# A nanobody against ribosomal protein S18-alanine N-acetyltransferase

The target is ribosomal protein S18-alanine N-acetyltransferase from Christensenella, and the sequence used here may be one domain of it. Its binding site spans an acidic helical stretch, a set of strands and several loops bearing aromatic residues.

Target sequence: MRALSDVVIRRAERGDLEDIHYCENSSFDLPWSYAMLYDDIIENDNTVYLVVEKDGTIIGYGGMWIILDEAHITNVCILPAYRGRGYAYALMKELNRAAKEHGADAMSLEVRVSNKAALRLYKKCGFSIHGIRKRYYSNNGEDAYVMWTERGPGLEAL

Starting nanobody (VHH): EVQLVESGGGLVQPGGSLRLSCAASGFTFSKFFMSWVRQAPGKGLEWIGRIFAGGLAEYNPSLESLVTISRDNSKNTLYLQMNSLRAEDTATYYCARVSRLSRRPSIEDLDYWGQGTTVTVSS

A model of the two together, with the target as the first chain:
Amino acid sequence: MRALSDVVIRRAERGDLEDIHYCENSSFDLPWSYAMLYDDIIENDNTVYLVVEKDGTIIGYGGMWIILDEAHITNVCILPAYRGRGYAYALMKELNRAAKEHGADAMSLEVRVSNKAALRLYKKCGFSIHGIRKRYYSNNGEDAYVMWTERGPGLEAL
Amino acid sequence: EVQLVESGGGLVQPGGSLRLSCAASGFTFSKFFMSWVRQAPGKGLEWIGRIFAGGLAEYNPSLESLVTISRDNSKNTLYLQMNSLRAEDTATYYCARVSRLSRRPSIEDLDYWGQGTTVTVSS
């Protein structure tokens, strides 16, 4: 279920890669390269990547790697101009639905300990802090929280 | 049963080159990222790089000019090419399977490890 009727959340396609790369570079201090995105979105069939499309424009994307009964979120981002409108939450809900469809009963992610907005979003989505990876982010030595949903039928808040 | 078996280690002269192999079995190799890690005598683990399922590799920046990771999915084999070897490259080299895909590579993402193959760089 999408949070707002003015966007479509759908599977990423090869034609989306330039826009996805733009979203990546606009959102992350240590962005994946186009080639890394191509490999993980197009060549790796163990992943699910979704785009958020508003009026034909890709305004965000998110993805996860599905291994056995777990989904590990790799990327979630919304372009700066579109933040604060519920699109990230809608994207998380669709990732949760896709994870359940692929047999996952838990989701995980890493997030900078300083990223309060993302922490609030993930807690709203049913994630809780399970651990800390010390000095996880090489650009500034920042720790990451490791967050998980509870095992079961997925995110209850979604 | 997941198994990873490294080979190709040995004694090499400074400036030399060496290619390590890792034979994988017990899982669908082509669906997993793979990684190389090394451990010099008396030192901690040093991540070398990882290779995506489709063959693109990401490297430890300090080693990027010295190593090349490749894979042959039809042979379930991972490779590490090392060039211009130095004494400080003496280490045990481990092949490992990535069980968790995160934005930043981490040794904590590796669930199955090979036994390692020892490379000694000595004149």

Every structure and binding outcome here comes from computation, and none from experiment. Numbering runs sequentially along each chain and follows no antibody scheme. Each step makes one mutation in the parent sequence, meaning the best design up to that point.

## CDR3 against the strands and loops

Step 1 is E108Y, at a binder glutamate that forms a salt bridge with target R133. The result is a predicted loss, and E108 stays. The variant cannot be placed reliably on the target, so its contacts are unknown, but removing the charge pair is a plausible cause.

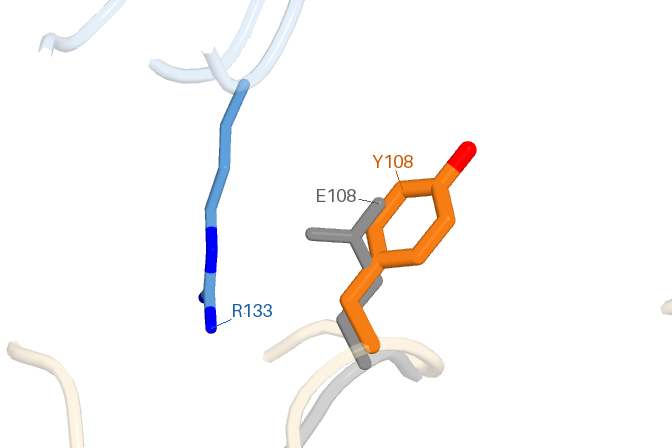
E108Y beside target R133, with the old side chain gray, the new one orange and the target blue. These views use one predicted model apiece and draw its polar contacts as dashes; only those that persist from model to model count as bonds in the text.

Step 2, L101F, changes a binder leucine that rests against target W65 and T74. Predicted binding is about level, so the parent sequence stands. The phenylalanine also reaches target W32, but binder R100 loses its hydrogen bond to target S108, and binder R103 loses its bond to the backbone of target L30. Added packing and lost polar contacts may cancel.

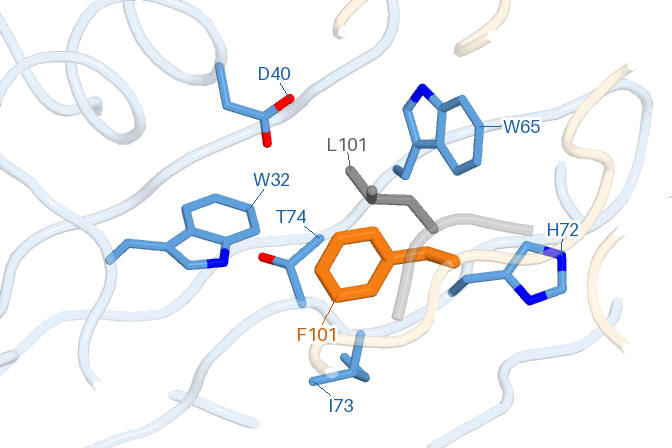
L101F among target W32, W65, H72 and T74.

In step 3, S102G removes the side chain of a binder serine that hydrogen-bonds to target Y136. This brings a predicted gain, and G102 enters the parent sequence. The glycine only grazes target W32, E110 and Y136. However, the backbone of binder R103 now bonds to Y136, and binder F52 meets W32. Glycine allows backbone angles that other residues resist, which may let the loop settle more favorably.

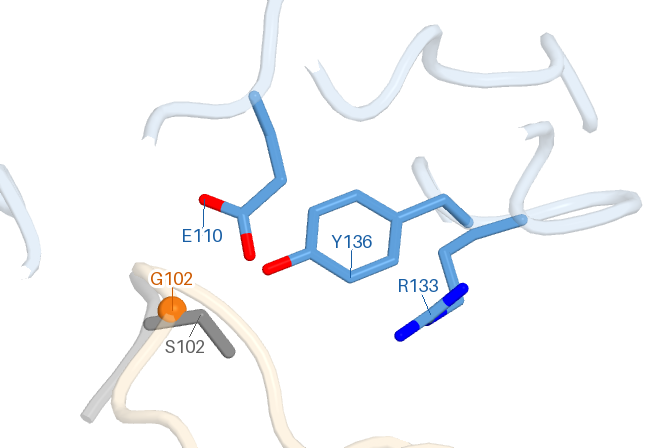
S102G with target E110, R133 and Y136.

Step 4 is R104S. This binder arginine lies against target L30 and Y136, hydrogen-bonds to target S138, and bonds to Y136 through its backbone. A predicted loss follows, and R104 is retained. No dependable bound structure emerges for the variant, though serine is probably too short to span both target loops as arginine does.

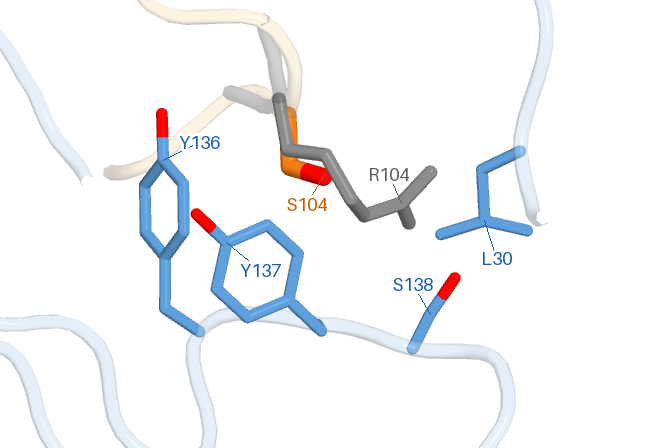
R104S with target L30, Y136, Y137 and S138.

## CDR2 against the helical stretch

Step 5, L56T, alters a binder leucine in contact with target A35, M36 and D39. The predicted gain is large, and T56 is carried forward. Threonine keeps those contacts and hydrogen-bonds to D39 through both side chain and backbone, while the backbone of binder G55 bonds to it too. A carboxylate covered by an interface needs donors to replace the water it loses. Leucine's side chain offers none, so the new bonds likely explain the gain.

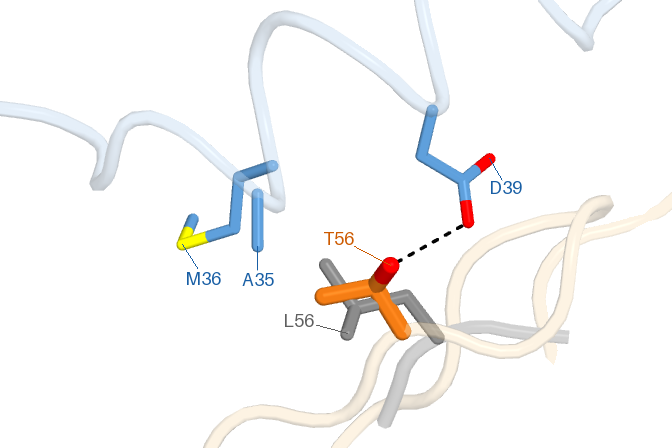
L56T with target A35, M36 and D39.

Step 6 makes F52M, where the binder's ring sits against target W32, M36, D39 and D40. It gives a predicted loss and is set aside. Methionine touches the same residues, so the contacts alone do not explain the result. A flexible chain may fill the space less well than a rigid, flat ring.

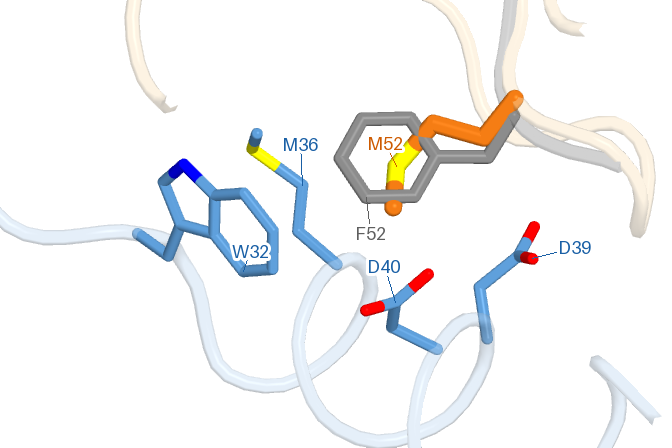
F52M with target W32, M36, D39 and D40.

## The patch around target W65 and I67

Step 7 tries L101F in the parent sequence that now carries L56T/S102G, with the binder leucine still against target W65 and T74. This time there is a predicted loss, and leucine stays. The ring keeps W65, trades T74 for target I67, and the residue's backbone bonds to target H72. Binder R103 also gains packing against target N75. Phenylalanine helps in neither background, perhaps because its bulk forces the loop to adjust.

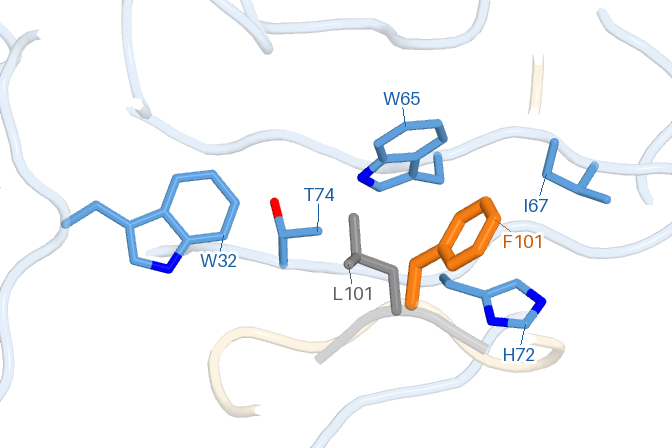
L101F among target W32, W65, I67, H72 and T74.

Step 8 is K31F in CDR1. The binder lysine touches target N46 and I67, and its backbone bonds to target W65. The prediction is essentially unchanged, and the mutation is not kept. Phenylalanine preserves the packing without the backbone bond, and binder R103 loses contact with target T74. The ring seems to offer no advantage over lysine's hydrocarbon stem.

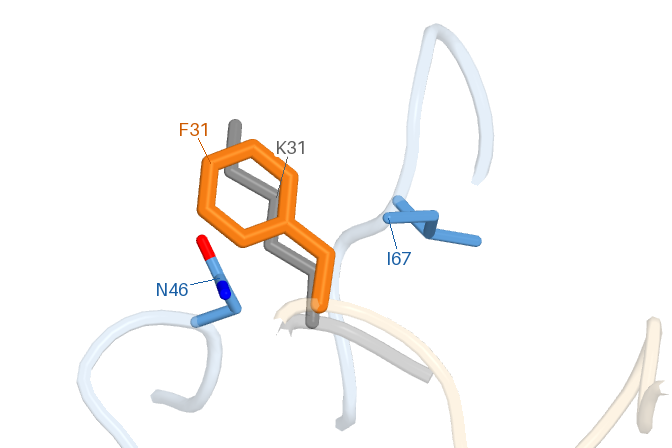
K31F with target N46 and I67.

## Along the helix toward target N44

Step 9, F52W, enlarges the binder ring that contacts target W32, M36, D39 and D40. The outcome is a large predicted loss, so F52 remains. Tryptophan has the same neighbors, but binder T56 loses contact with target A35 and binder S106 with target Y136. Binder D109 also moves away from the like charge of target E110, without rescuing the design. Such scattered changes suggest that the larger ring shifts how the nanobody sits.

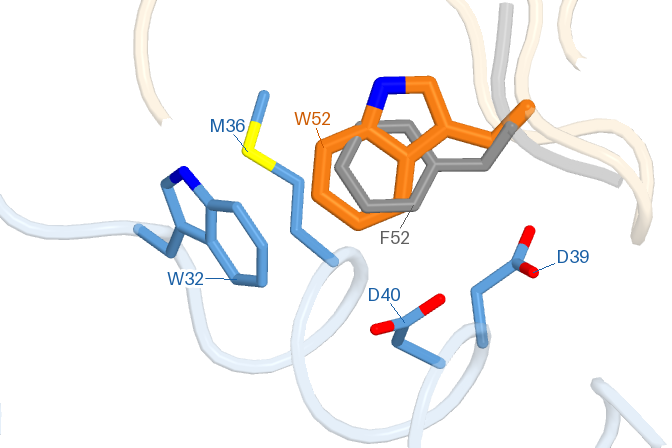
F52W with target W32, M36, D39 and D40.

In step 10, A53Y replaces a binder alanine that only brushes target D39 and N44. It produces a large predicted loss and is dropped. Tyrosine lies against target E43 and N44, while binder R103 loses its packing with target T74. The ring may be too big for this spot, making its contacts at the expense of the overall fit.

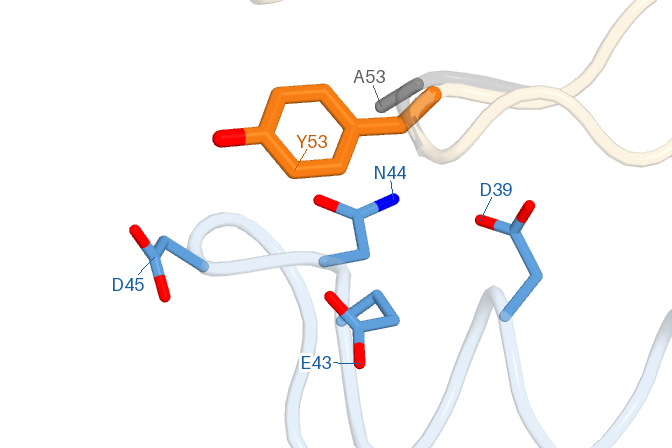
A53Y with target D39, E43, N44 and D45.

## The charges around target E110

Step 11 is R100T. The binder arginine rests on target H72 and E110 and forms a salt bridge with the latter, although it is also near the positive target R133. The mutation registers a predicted loss, leaving R100 in place. Threonine retains only H72, and binder E108 loses its packing against R133. The arginine's reach and salt bridge appear to outweigh the nearby repulsion.

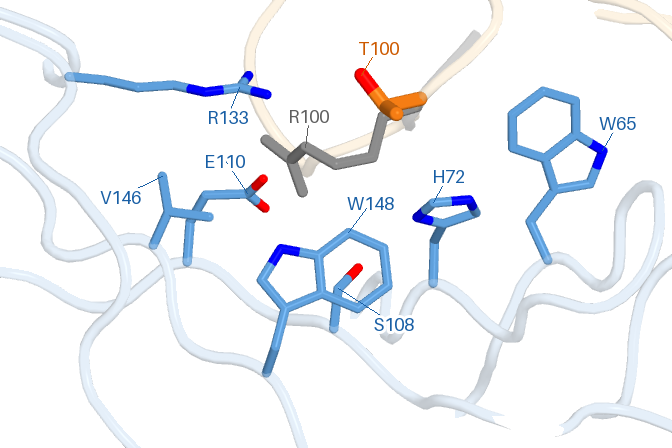
R100T among target H72, S108, E110, R133 and V146.

## The loop carrying target N44 and N46

Step 12, A53V, returns to the binder alanine in light contact with target D39 and N44. The result is a predicted gain, and V53 joins the parent sequence. Valine settles against N44. In CDR3, binder R103 gains packing and a backbone hydrogen bond with target E110, and binder D109 is no longer close to that like charge. In exchange, R103 loses target T74 and binder R104 loses its bond to target S138. Read alongside tyrosine, valine suggests room for a modest increase in size, though the distant changes may contribute.

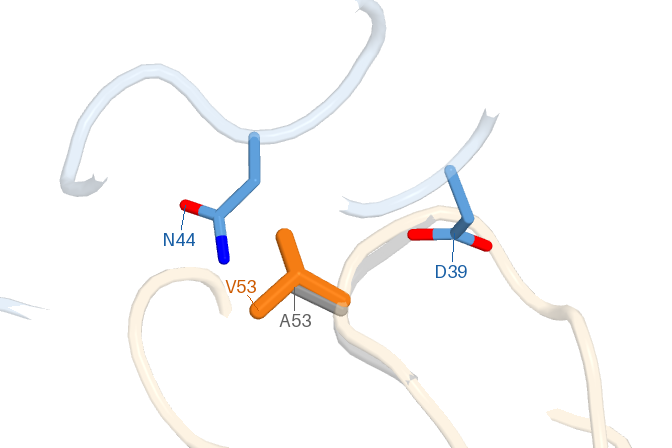
A53V with target D39 and N44.

Step 13 repeats K31F with V53 present. The binder lysine still contacts target N46 and I67 and bonds to target W65 through its backbone. Again the predicted effect is neutral, and lysine is kept. Phenylalanine now touches only I67, which suggests that the lysine's other contacts are modest or readily offset.

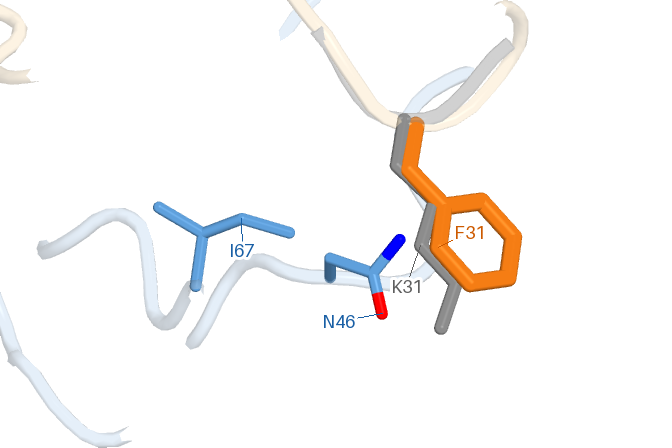
K31F beside target N46 and I67.

## The base of CDR3

Step 14 makes R97V, at a binder arginine with no persistent target contact. Predicted binding holds steady, and the parent sequence is unchanged. Valine makes no lasting contact either. Binder R103 regains target T74, while binder S99 loses a backbone bond to target H72. The position probably contributes little directly to the interface.

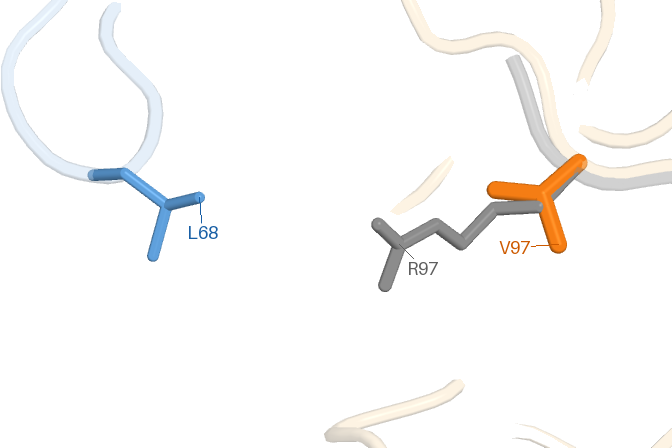
R97V with target L68.

## Around target W32

Step 15 is F52I, at the binder phenylalanine lying against target W32, M36, D39 and D40. A large predicted loss results, and F52 stays. Isoleucine holds only M36 and D39. Binder G54 loses its backbone bond to D39, and binder K31 loses its contacts with target W65 and I67. Since flexible, larger and branched replacements all fall short, this spot seems to select for phenylalanine's shape as well as its hydrophobicity.

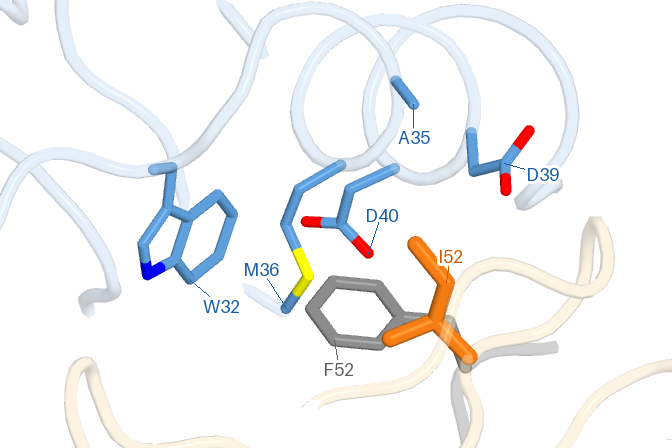
F52I with target W32, A35, M36, D39 and D40.

Step 16 is R103Y. The binder arginine forms a salt bridge with target E24, touches target F28 and E110, and hydrogen-bonds to target N75 and the L30 backbone. Its own backbone bonds to target W32, E110 and Y136. There is no clear predicted gain or loss, so arginine remains.

Tyrosine hydrogen-bonds to E24, lies against E24, F28, L30, W32 and N75, and keeps the bonds to L30, W32 and Y136. Among other shifts, binder E58 reaches target M36, while binder K31 and S99 lose backbone bonds. Broader aromatic packing may compensate for the missing salt bridge.

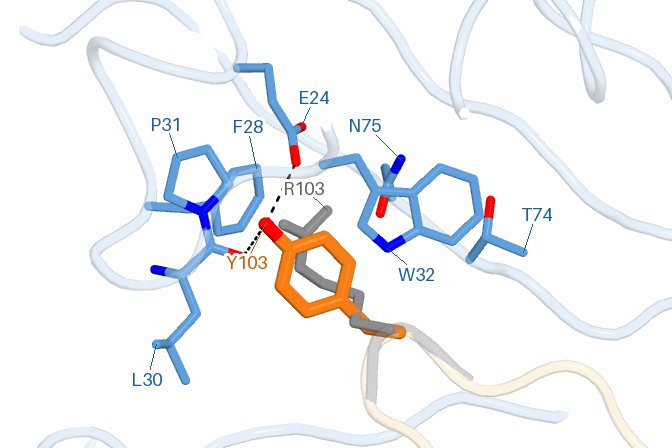
R103Y among target E24, F28, L30, W32 and N75.

## The whole interface

The best design carries A53V/L56T/S102G and shows a large predicted gain over the start, with a confidently modelled interface.

Its sequence: EVQLVESGGGLVQPGGSLRLSCAASGFTFSKFFMSWVRQAPGKGLEWIGRIFVGGTAEYNPSLESLVTISRDNSKNTLYLQMNSLRAEDTATYYCARVSRLGRRPSIEDLDYWGQGTTVTVSS

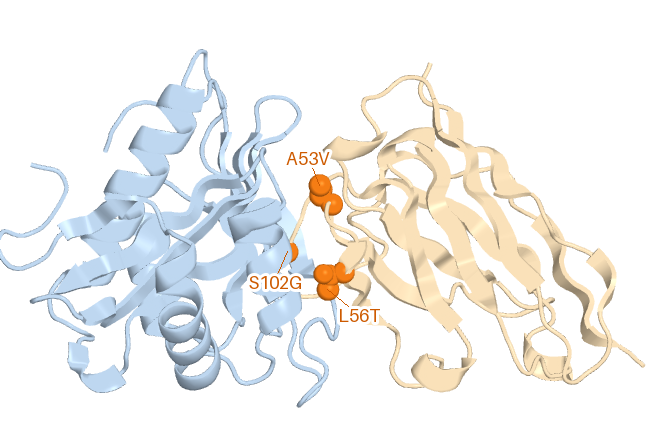
The whole complex, with the target pale blue, the binder pale orange and the changes A53V/L56T/S102G as orange spheres.

Along the target's helical stretch, the predictions favor a closely fitted CDR2. That means phenylalanine at binder position 52, a compact valine at 53, and threonine at 56, whose hydroxyl joins the backbone of residues 54 to 56 in bonding to target D39.

In CDR3, they favor leucine at 101 against target W65 and T74, glycine at 102, and a long arginine at 104 across target L30, Y136 and Y137. They also favor complementary charges, with binder R100 facing target E110 and binder E108 and D109 facing target R133. Binder position 103 makes extensive contacts and accepts arginine or tyrosine, while positions 31 and 97 tolerate the replacements tried.

The predictions weigh most heavily against tryptophan or isoleucine at binder position 52 and tyrosine at 53. They also discourage methionine at 52, phenylalanine at 101, short side chains at 100 or 104, and tyrosine in place of the charge at 108.